Q: The target is the thiamine-binding protein domain-containing protein from Deferribacterales, and the binder is a nanobody. Every structure and every ranking discussed here is computed by a prediction model, and no experiment has tested any of them. Both chains are numbered sequentially from their first residue.
Target: MSAMVFFSATPIGKEESVSKYVARVVKKIKESGFNWQLTPMGTIVEGENLKEVLNVVADAVEELKDCNRISISIKIDYRRDRKSGLDKKVESVMSKIEK
Starting nanobody, the first reference: QVQLQESGGGLVQAGGSLRLSCAASGSGFFIILMGWYRQAPGKQRELVAAINFNGKAVYANSVKGRFTISRDNAANTVYLQMNSLKPEDTAVYYCNVEAYDEDFEEYDYWGQGTQVTVSS

Structure prediction before any mutation:
């Protein structure tokens, strides 16, 4: 079971130095212990339980409590047949070229 | 969506070194795994090295200790430092990238290949 949650959180009405807000959110995601990846399009967090992953995203956004308005987009892919989508085991590629 | 640009191949004497690069470009994708494969004439394509987003790597036994894979996640670029090259390393080297698109569908992308020739 894999819940891949792609999200972006954008403070509204902030000016220069928004990178510090992104850094706070990413730090919280990193500390969660879930698989994660920062991309130009946003942040991906992956876990087995959707509720737990969404709680981590919510906790990370709470690091922006000094922002009056935050726009958040979330897209989720939830699959029973996937376990490690972001942290693909490199050994799995050894069979890729047979046949 | 993903385009791969390989560079760094060529002709080198045994014992020499080469560094391969592969830059991934495009939009609407998340790269999860990058690697290098090679194919010598008359042989099957074989894994040389692969590295995931977190920097964990695997190597073919024939290149362990001589080759080092690394990646720059900000540049979506993978590198293969090839040291102590041997004639048996002669092959076309292919960059491979596994990525998700915006709808979380997984795709493999392959480079065009770059020739590495090691003369004795």
The first variant makes two swaps in CDR1, Phe30→Ile and Leu33→Ile. How does it compare with the reference?

A: It is predicted to bind worse, so the reference stays. In the reference, Phe30 lies against the target's Phe6, Thr39, Met41 and Ile44, while Leu33 touches Val90 and Val93 on a target helix. The variant's placement is too uncertain to say what either isoleucine touches. Both swaps keep a greasy side chain, so the contacts do not explain the drop.

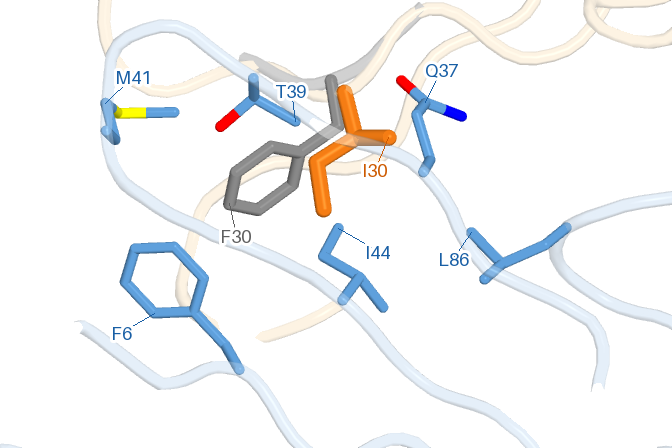
Binder swap Phe30→Ile near target residues Phe6, Thr39, Met41 and Ile44, with the old side chain gray, the new one orange, the target blue, and the variant laid onto the earlier pose. Only one of the repeated predictions is pictured each time, with dashes for its possible hydrogen bonds; a bond that most other predictions lack is treated as absent in the text.

Q: Next come Ile32→Trp and Leu33→Val in CDR1, with Lys56→Leu in CDR2. What happens?

A: Predicted affinity falls, and the reference is kept. Ile32 sits on the target's Leu86, Leu33 on Val90 and Val93, and Lys56 only grazes Asp87 and Val90. No reliable pose replaces these contacts. Tryptophan is much bulkier than isoleucine and may not fit at 32, but the three swaps are not separated.

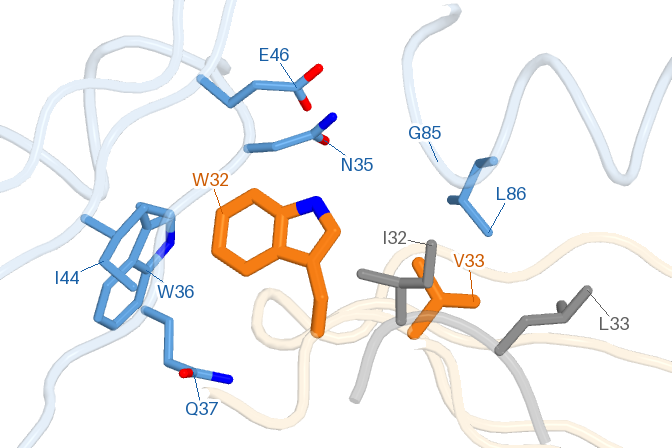
Binder swaps Ile32→Trp and Leu33→Val beside target residues Gln37, Ile44, Gly85 and Leu86.

Q: Now Phe30→Val in CDR1 and Phe104→Asn in CDR3. Does the reference hold?

A: It does: this variant is predicted to bind far worse. Phe104 rests on the target's Met4, Phe6, Lys75 and Asp77, and its backbone hydrogen-bonds to Arg79. Phe30 covers neighboring ground around Phe6. A likely reason is that asparagine, small and polar, is a poor partner for Met4 and Phe6, though the new pose is unclear and valine changes too.

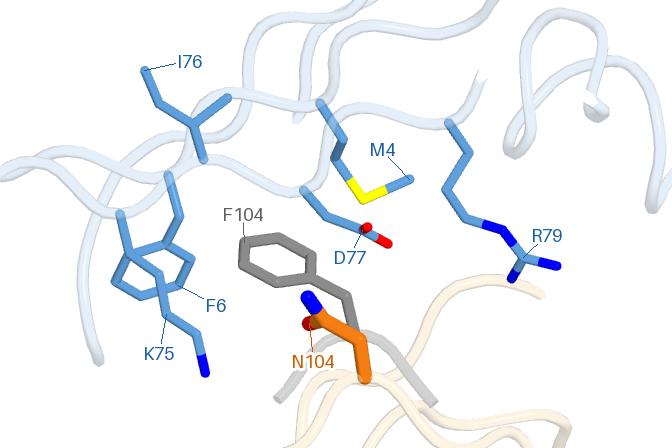
Binder swap Phe104→Asn near target residues Met4, Phe6, Lys75 and Asp77.

Q: Two CDR3 swaps follow, Tyr100→Arg and Phe104→Leu. What do they do?

A: Predicted affinity rises by a large margin, and this variant becomes the reference. Tyr100 touches only Met4; Arg100 keeps that contact and adds a salt bridge to the target's Asp77, despite lying near the like-charged Arg82 and Lys88. Leu104 still covers Met4, Phe6, Lys75 and Asp77, and reaches Ile76, but the backbone bond to Arg79 is gone. The opposite charges at Arg100 and Asp77 plausibly help. Even so, the whole pose shifts, and neither swap can take the credit alone.

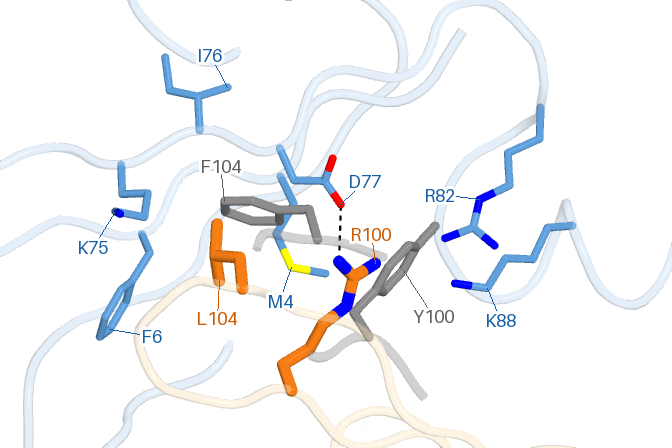
Binder swaps Tyr100→Arg and Phe104→Leu with target residues Met4, Phe6, Asp77, Arg82 and Lys88.

Q: From that reference, take Asn52→Leu and Phe53→Trp in CDR2, plus Glu98→Asp in CDR3. Better or worse?

A: Far worse, by prediction, so the swaps are dropped. In the reference, Asn52 hydrogen-bonds to the target's Asn35 and touches Leu86, Phe53 lies on Gln37, and Glu98 forms a salt bridge with Lys88. The variant has no dependable pose. Leucine cannot replace asparagine's hydrogen bond, which may contribute, but the trio is not untangled.

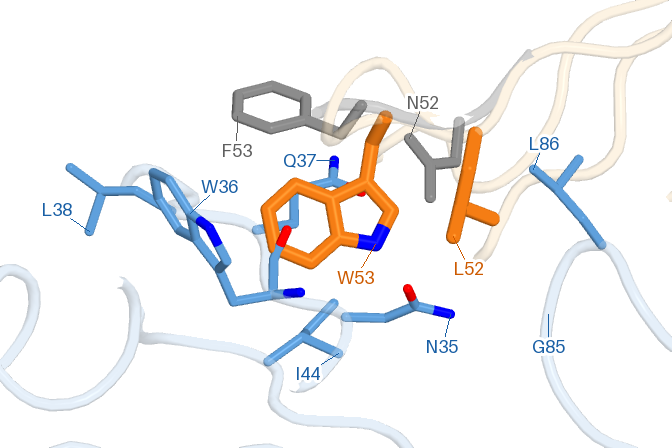
Binder swaps Asn52→Leu and Phe53→Trp around target residues Asn35, Gln37 and Leu86, with the variant laid onto the earlier pose.

Q: What about Ile31→His and Ile32→Phe in CDR1, with Val58→Ile in CDR2?

A: This variant is predicted to bind worse, and the reference stands. Phe32 actually gains contacts, with the target's Met4, Asn35, Gln37, Ile44 and Glu46, where Ile32 makes only light ones. Ile58 adds Lys89 to Leu86 and Val90. Against that, residue 31 loses its backbone hydrogen bond to Gln37, a strand residue, and Phe30 loses Phe6. The lost backbone bond may matter more than the added surface.

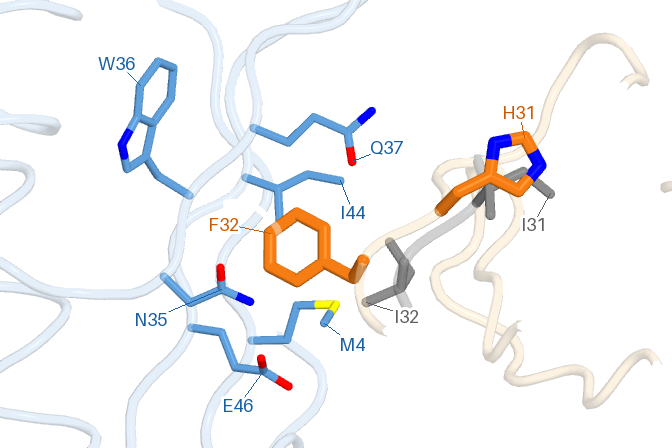
Binder swaps Ile31→His and Ile32→Phe near target residues Met4, Gln37, Ile44 and Glu46.

Q: Three CDR2 swaps now: Ala50→Tyr, Phe53→Leu and Lys56→Leu. How do they fare?

A: Predicted affinity falls sharply, and none is kept. Tyr50 settles on the target's Lys89, and Leu53 touches Trp36 as well as Gln37, yet Leu56 has little of the contact Lys56 makes with Leu86. Elsewhere, Ile31's backbone bond to Gln37 and Asn96's hydrogen bond to Lys89 disappear. Tyrosine's bulk at 50 may disturb the fit, but the contacts do not account for so large a drop.

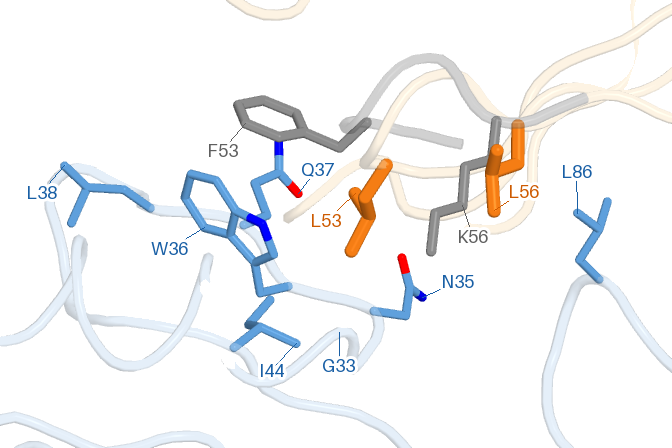
Binder swaps Phe53→Leu and Lys56→Leu beside target residues Trp36, Gln37, Leu38 and Leu86.

Q: Consider Ile32→Val in CDR1 with Arg100→Phe and Leu104→Phe in CDR3. What is the result?

A: The variant is predicted to bind worse, leaving the reference in place. Phe100 touches the target's Met4 and Gly85 but loses the salt bridge to Asp77, which an uncharged ring cannot make. Phe104 covers the same five residues as Leu104, and Val32 moves onto Leu86 and Lys88. The pose shifts too, so the missing charge pair is only a likely part of the story.

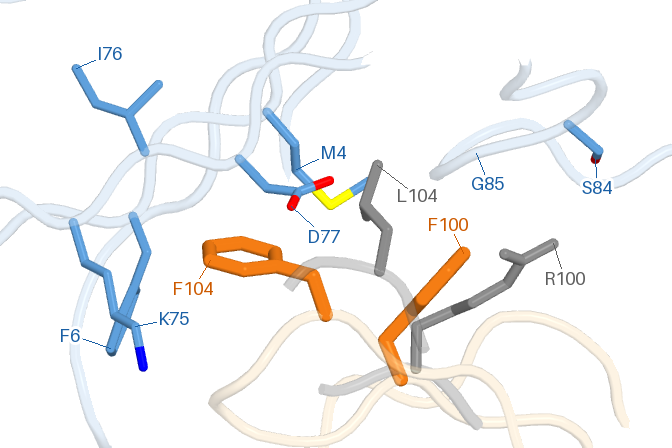
Binder swaps Arg100→Phe and Leu104→Phe near target residues Met4, Phe6, Asp77 and Gly85, with the old binder laid onto the new pose.

Q: Here are Phe30→Ile and Leu33→Ile in CDR1 alongside Phe53→Trp in CDR2. Do they change the picture?

A: Yes: predicted affinity rises, and all three swaps are carried forward. Ile30 holds the target's Phe6, Thr39 and Met41 and adds Ile44. Ile33 adds Gly85 to Leu86 and Lys89, and Trp53 covers Trp36 as well as Gln37. Trp53's larger aromatic surface may help. The two isoleucines rank worse as a pair on the starting design, so their value seems to depend on the surroundings; Asn96's bond to Lys89 is lost here without spoiling the gain.

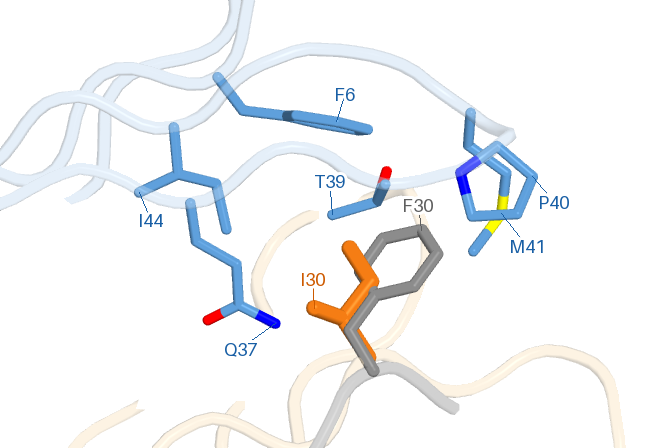
Binder swap Phe30→Ile among target residues Phe6, Thr39, Met41 and Ile44.

Q: On the new reference, try Asn52→Met in CDR2 with Glu98→Tyr and Glu102→Leu in CDR3. What follows?

A: A large predicted loss, so the reference is unchanged. It relies on Asn52 for a hydrogen bond to the target's Asn35 and contact with Leu86, on Glu98 for a salt bridge to Lys88, and on Glu102 for contact with Met41. No trustworthy pose shows the replacements. Tyrosine has no negative charge to offer Lys88, a plausible cost among three untested individually.

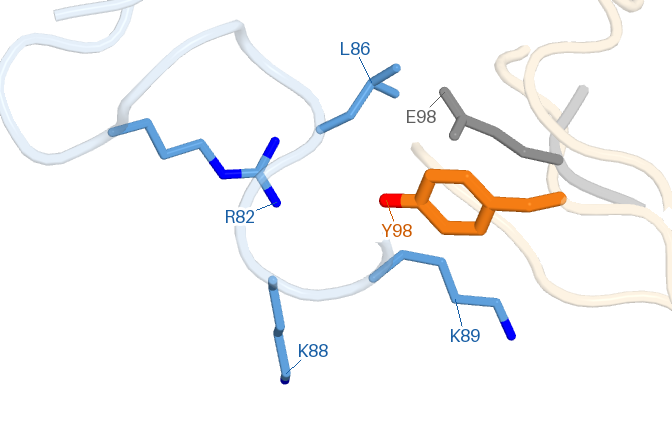
Binder swap Glu98→Tyr near target residues Arg82, Leu86, Lys88 and Lys89.

Q: Then Trp53→Phe in CDR2, with Glu98→Leu and Leu104→Phe in CDR3?

A: This is predicted to bind far worse, and the reference survives. Trp53 spans the target's Trp36 and Gln37, Glu98 pairs with Lys88, and Leu104 covers the Met4, Phe6 and Ile76 patch. Where the new side chains go is uncertain. Leucine at 98 gives up the charge pair, which may hurt, but the other two swaps could matter as much.

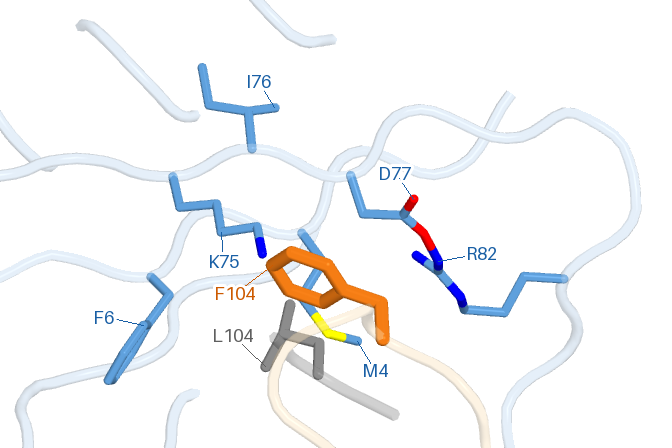
Binder swap Leu104→Phe near target residues Met4, Phe6, Lys75, Ile76 and Asp77.

Q: Two CDR1 swaps come next, Ile30→Asn and Ile31→Ser. What is their effect?

A: Predicted affinity drops steeply, and both are discarded. Ile30 nestles among the target's Phe6, Thr39, Met41 and Ile44, and Ile31 bonds through its backbone to Gln37. The variant's pose cannot be relied on. Polar asparagine probably suits that largely greasy pocket poorly, though serine's share is unknown.

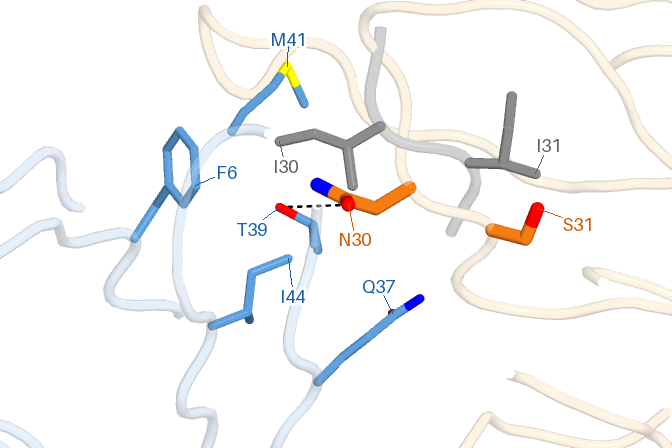
Binder swaps Ile30→Asn and Ile31→Ser beside target residues Phe6, Gln37, Met41 and Ile44.

Q: How about Asn54→Arg in CDR2 with Arg100→Tyr and Leu104→Gln in CDR3?

A: Far worse, according to the predictions; the reference remains. Asn54's side chain hydrogen-bonds to the backbone of the target's Trp36, Arg100 pairs with Asp77, and Leu104 covers Met4, Phe6 and Ile76. The model gives no firm new contacts. Putting polar glutamine on that greasy patch is a likely cost, but it cannot be separated from the others.

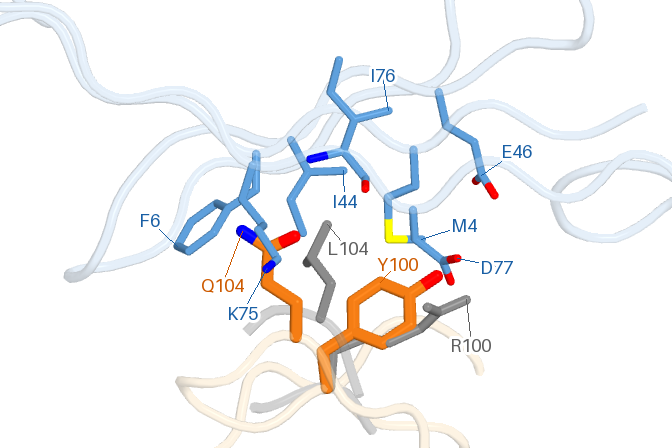
Binder swaps Arg100→Tyr and Leu104→Gln near target residues Met4, Phe6, Ile76 and Asp77, with the variant laid onto the earlier pose.

Q: Now Ile30→Met in CDR1, plus Trp53→Leu and Ala57→Tyr in CDR2. Where does that land?

A: Well below the reference in predicted affinity, so nothing changes. Ile30 and Trp53 keep their roles against Phe6 and Trp36 on the target, while Ala57 only brushes Leu86. Methionine and leucine are still greasy, so polarity is not the explanation. Tyrosine's added bulk at 57 may be a problem, but with no clear pose that stays a guess.

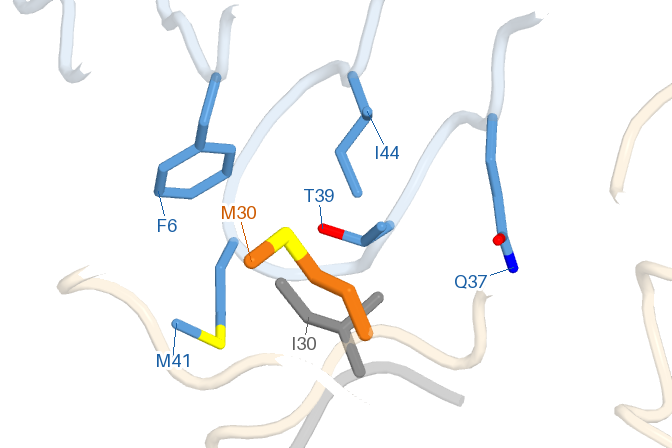
Binder swap Ile30→Met among target residues Phe6, Thr39, Met41 and Ile44.

Q: Take Ile33→Asp in CDR1, Val58→Phe in CDR2 and Leu104→Arg in CDR3. Any better?

A: No, this variant is predicted to bind far worse and is set aside. Ile33 touches the target's Gly85, Leu86 and Lys89; Val58 touches Leu86 and Val90; Leu104 sits on Met4, Phe6 and Ile76. The replacements have no clear placement. Arginine probably pays a price for bringing charge to the greasy patch under 104, though three positions change at once.

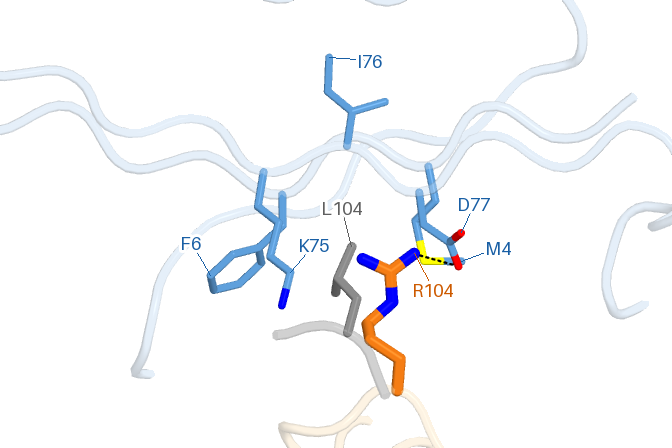
Binder swap Leu104→Arg near target residues Met4, Phe6, Lys75, Ile76 and Asp77.

Q: Next, Phe29→Trp in CDR1 with Ala50→Pro and Lys56→Tyr in CDR2. What do the predictions say?

A: They put it far below the reference, which stays. Oddly, contacts increase: Pro50 rests on the target's Leu86 and Lys89, Tyr56 on Leu86, and Trp53 reaches Leu38. Trp29, like Phe29, only skims Met41. The contacts do not explain the loss.

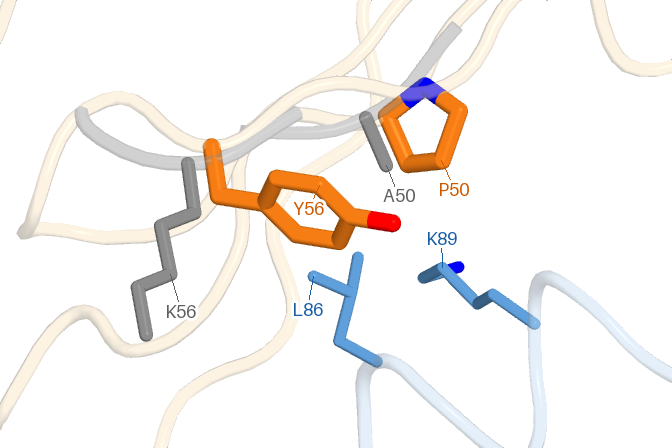
Binder swaps Ala50→Pro and Lys56→Tyr beside target residues Leu86 and Lys89.

Q: And Phe29→Trp and Ile31→Val in CDR1 with Leu104→Ile in CDR3?

A: Predicted affinity falls a long way, and the reference is retained. Val31 has no lasting contact, so the backbone bond to the target's Gln37 is lost. Ile104 keeps Phe6, Lys75 and Asp77 but gives up Met4 and Ile76. Isoleucine is as greasy as leucine but differently shaped, so shape may matter at 104; the trio leaves that open.

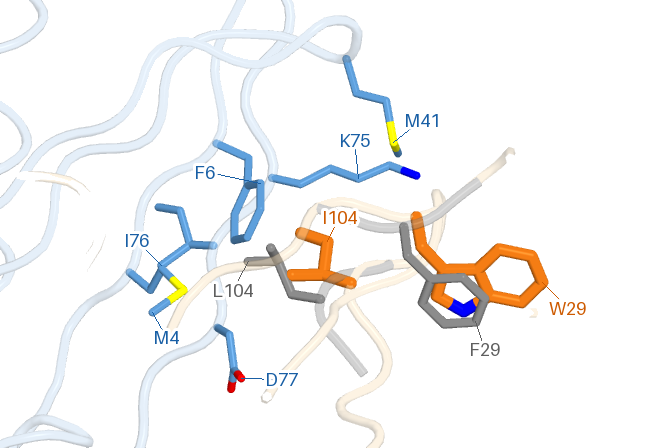
Binder swaps Leu104→Ile and Phe29→Trp near target residues Met4, Phe6, Met41 and Ile76.

Q: The next variant has Asn54→Leu and Val58→Arg in CDR2, with Glu102→Tyr in CDR3. How does it rank?

A: It is predicted to bind better and becomes the reference. Leu54 trades a hydrogen bond to Trp36's backbone for contact with the target's Asn35 and Trp36. Arg58 stays on Leu86 and gains a salt bridge to Asp87, while Tyr102 touches Phe6 as well as Met41. The new charge pair at 58 is a reasonable part of the explanation, but the gain belongs to the three together. Small losses, Ile30 from Met41 and Leu47 from Val93, do not cancel it.

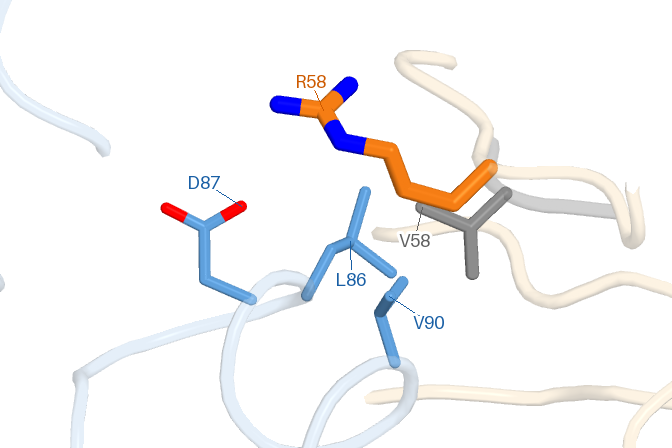
Binder swap Val58→Arg with target residues Leu86, Asp87 and Val90.

Q: From there, Ile32→Asn in CDR1 with Leu104→Tyr and Asp108→Asn in CDR3?

A: Far worse in the predictions, so these swaps are not kept. Ile32 makes only light contact with the target, Leu104 covers the Met4, Phe6 and Ile76 patch, and Asp108 forms a salt bridge with Lys89. The new pose is unsettled. Asparagine lacks the charge to pair with Lys89, one possible cause among three.

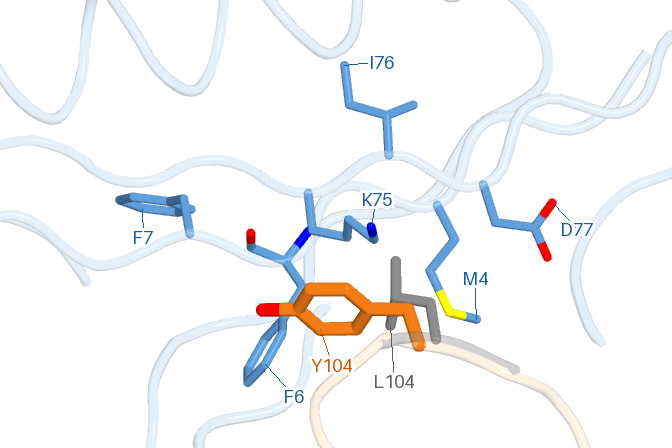
Binder swap Leu104→Tyr near target residues Met4, Phe6, Ile76 and Asp77, with the variant laid onto the earlier pose.

Q: Which design ends up best?

A: The reference carrying Leu54, Arg58 and Tyr102, along with the earlier Ile30, Ile33, Trp53, Arg100 and Leu104. It is predicted to bind far better than the starting nanobody.
Best design: QVQLQESGGGLVQAGGSLRLSCAASGSGFIIIIMGWYRQAPGKQRELVAAINWLGKARYANSVKGRFTISRDNAANTVYLQMNSLKPEDTAVYYCNVEARDYDLEEYDYWGQGTQVTVSS

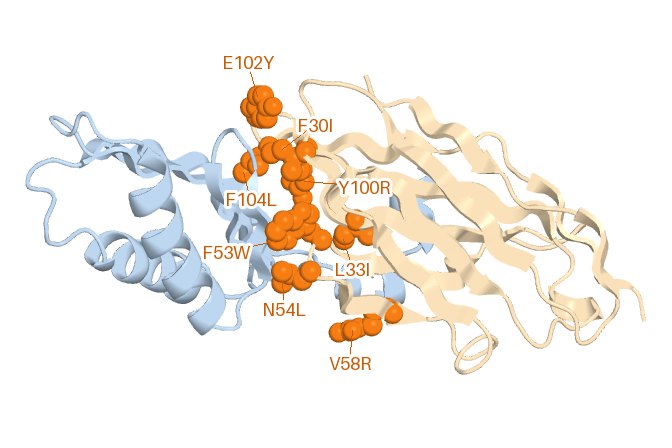
The whole complex, with the target pale blue, the binder pale orange, and the side chains that differ from the start shown as orange spheres.

Q: What, then, does this target want from a binder?

A: The predictions favor a greasy center ringed by matched charges. Leu104 is the central anchor, on Met4, Phe6 and Ile76: phenylalanine, isoleucine, tyrosine, asparagine, glutamine and arginine all appear there in losing variants, though never alone. Ile30 suits the neighboring patch of Phe6, Thr39 and Ile44, where asparagine, valine and methionine sit in losing combinations. Ile33 belongs against Gly85, Leu86 and Lys89. Trp53 and Leu54 cover the strand around Trp36, with a broad aromatic at 53 and a greasy side chain at 54.

Around that center, charge should oppose charge. The predictions favor arginine at 100 facing Asp77 and at 58 facing Asp87, and acids at 98 and 108 facing Lys88 and Lys89. At 98 even aspartate appears only in a losing variant, so glutamate is the safer choice. Tyr102 adds contact with Phe6 and Met41.

Some positions are best left alone. Every variant that changes Ile31, whose backbone bonds to Gln37, ranks lower, as does every one that changes Ile32 or Asn52. Avoid polar or charged side chains on the greasy patch, the loss of a charge partner, and added bulk at 50 or 57. Extra contacts alone are no guarantee: some variants gain them and still rank worse. Because swaps nearly always arrive together, these are leanings about each position, not proofs.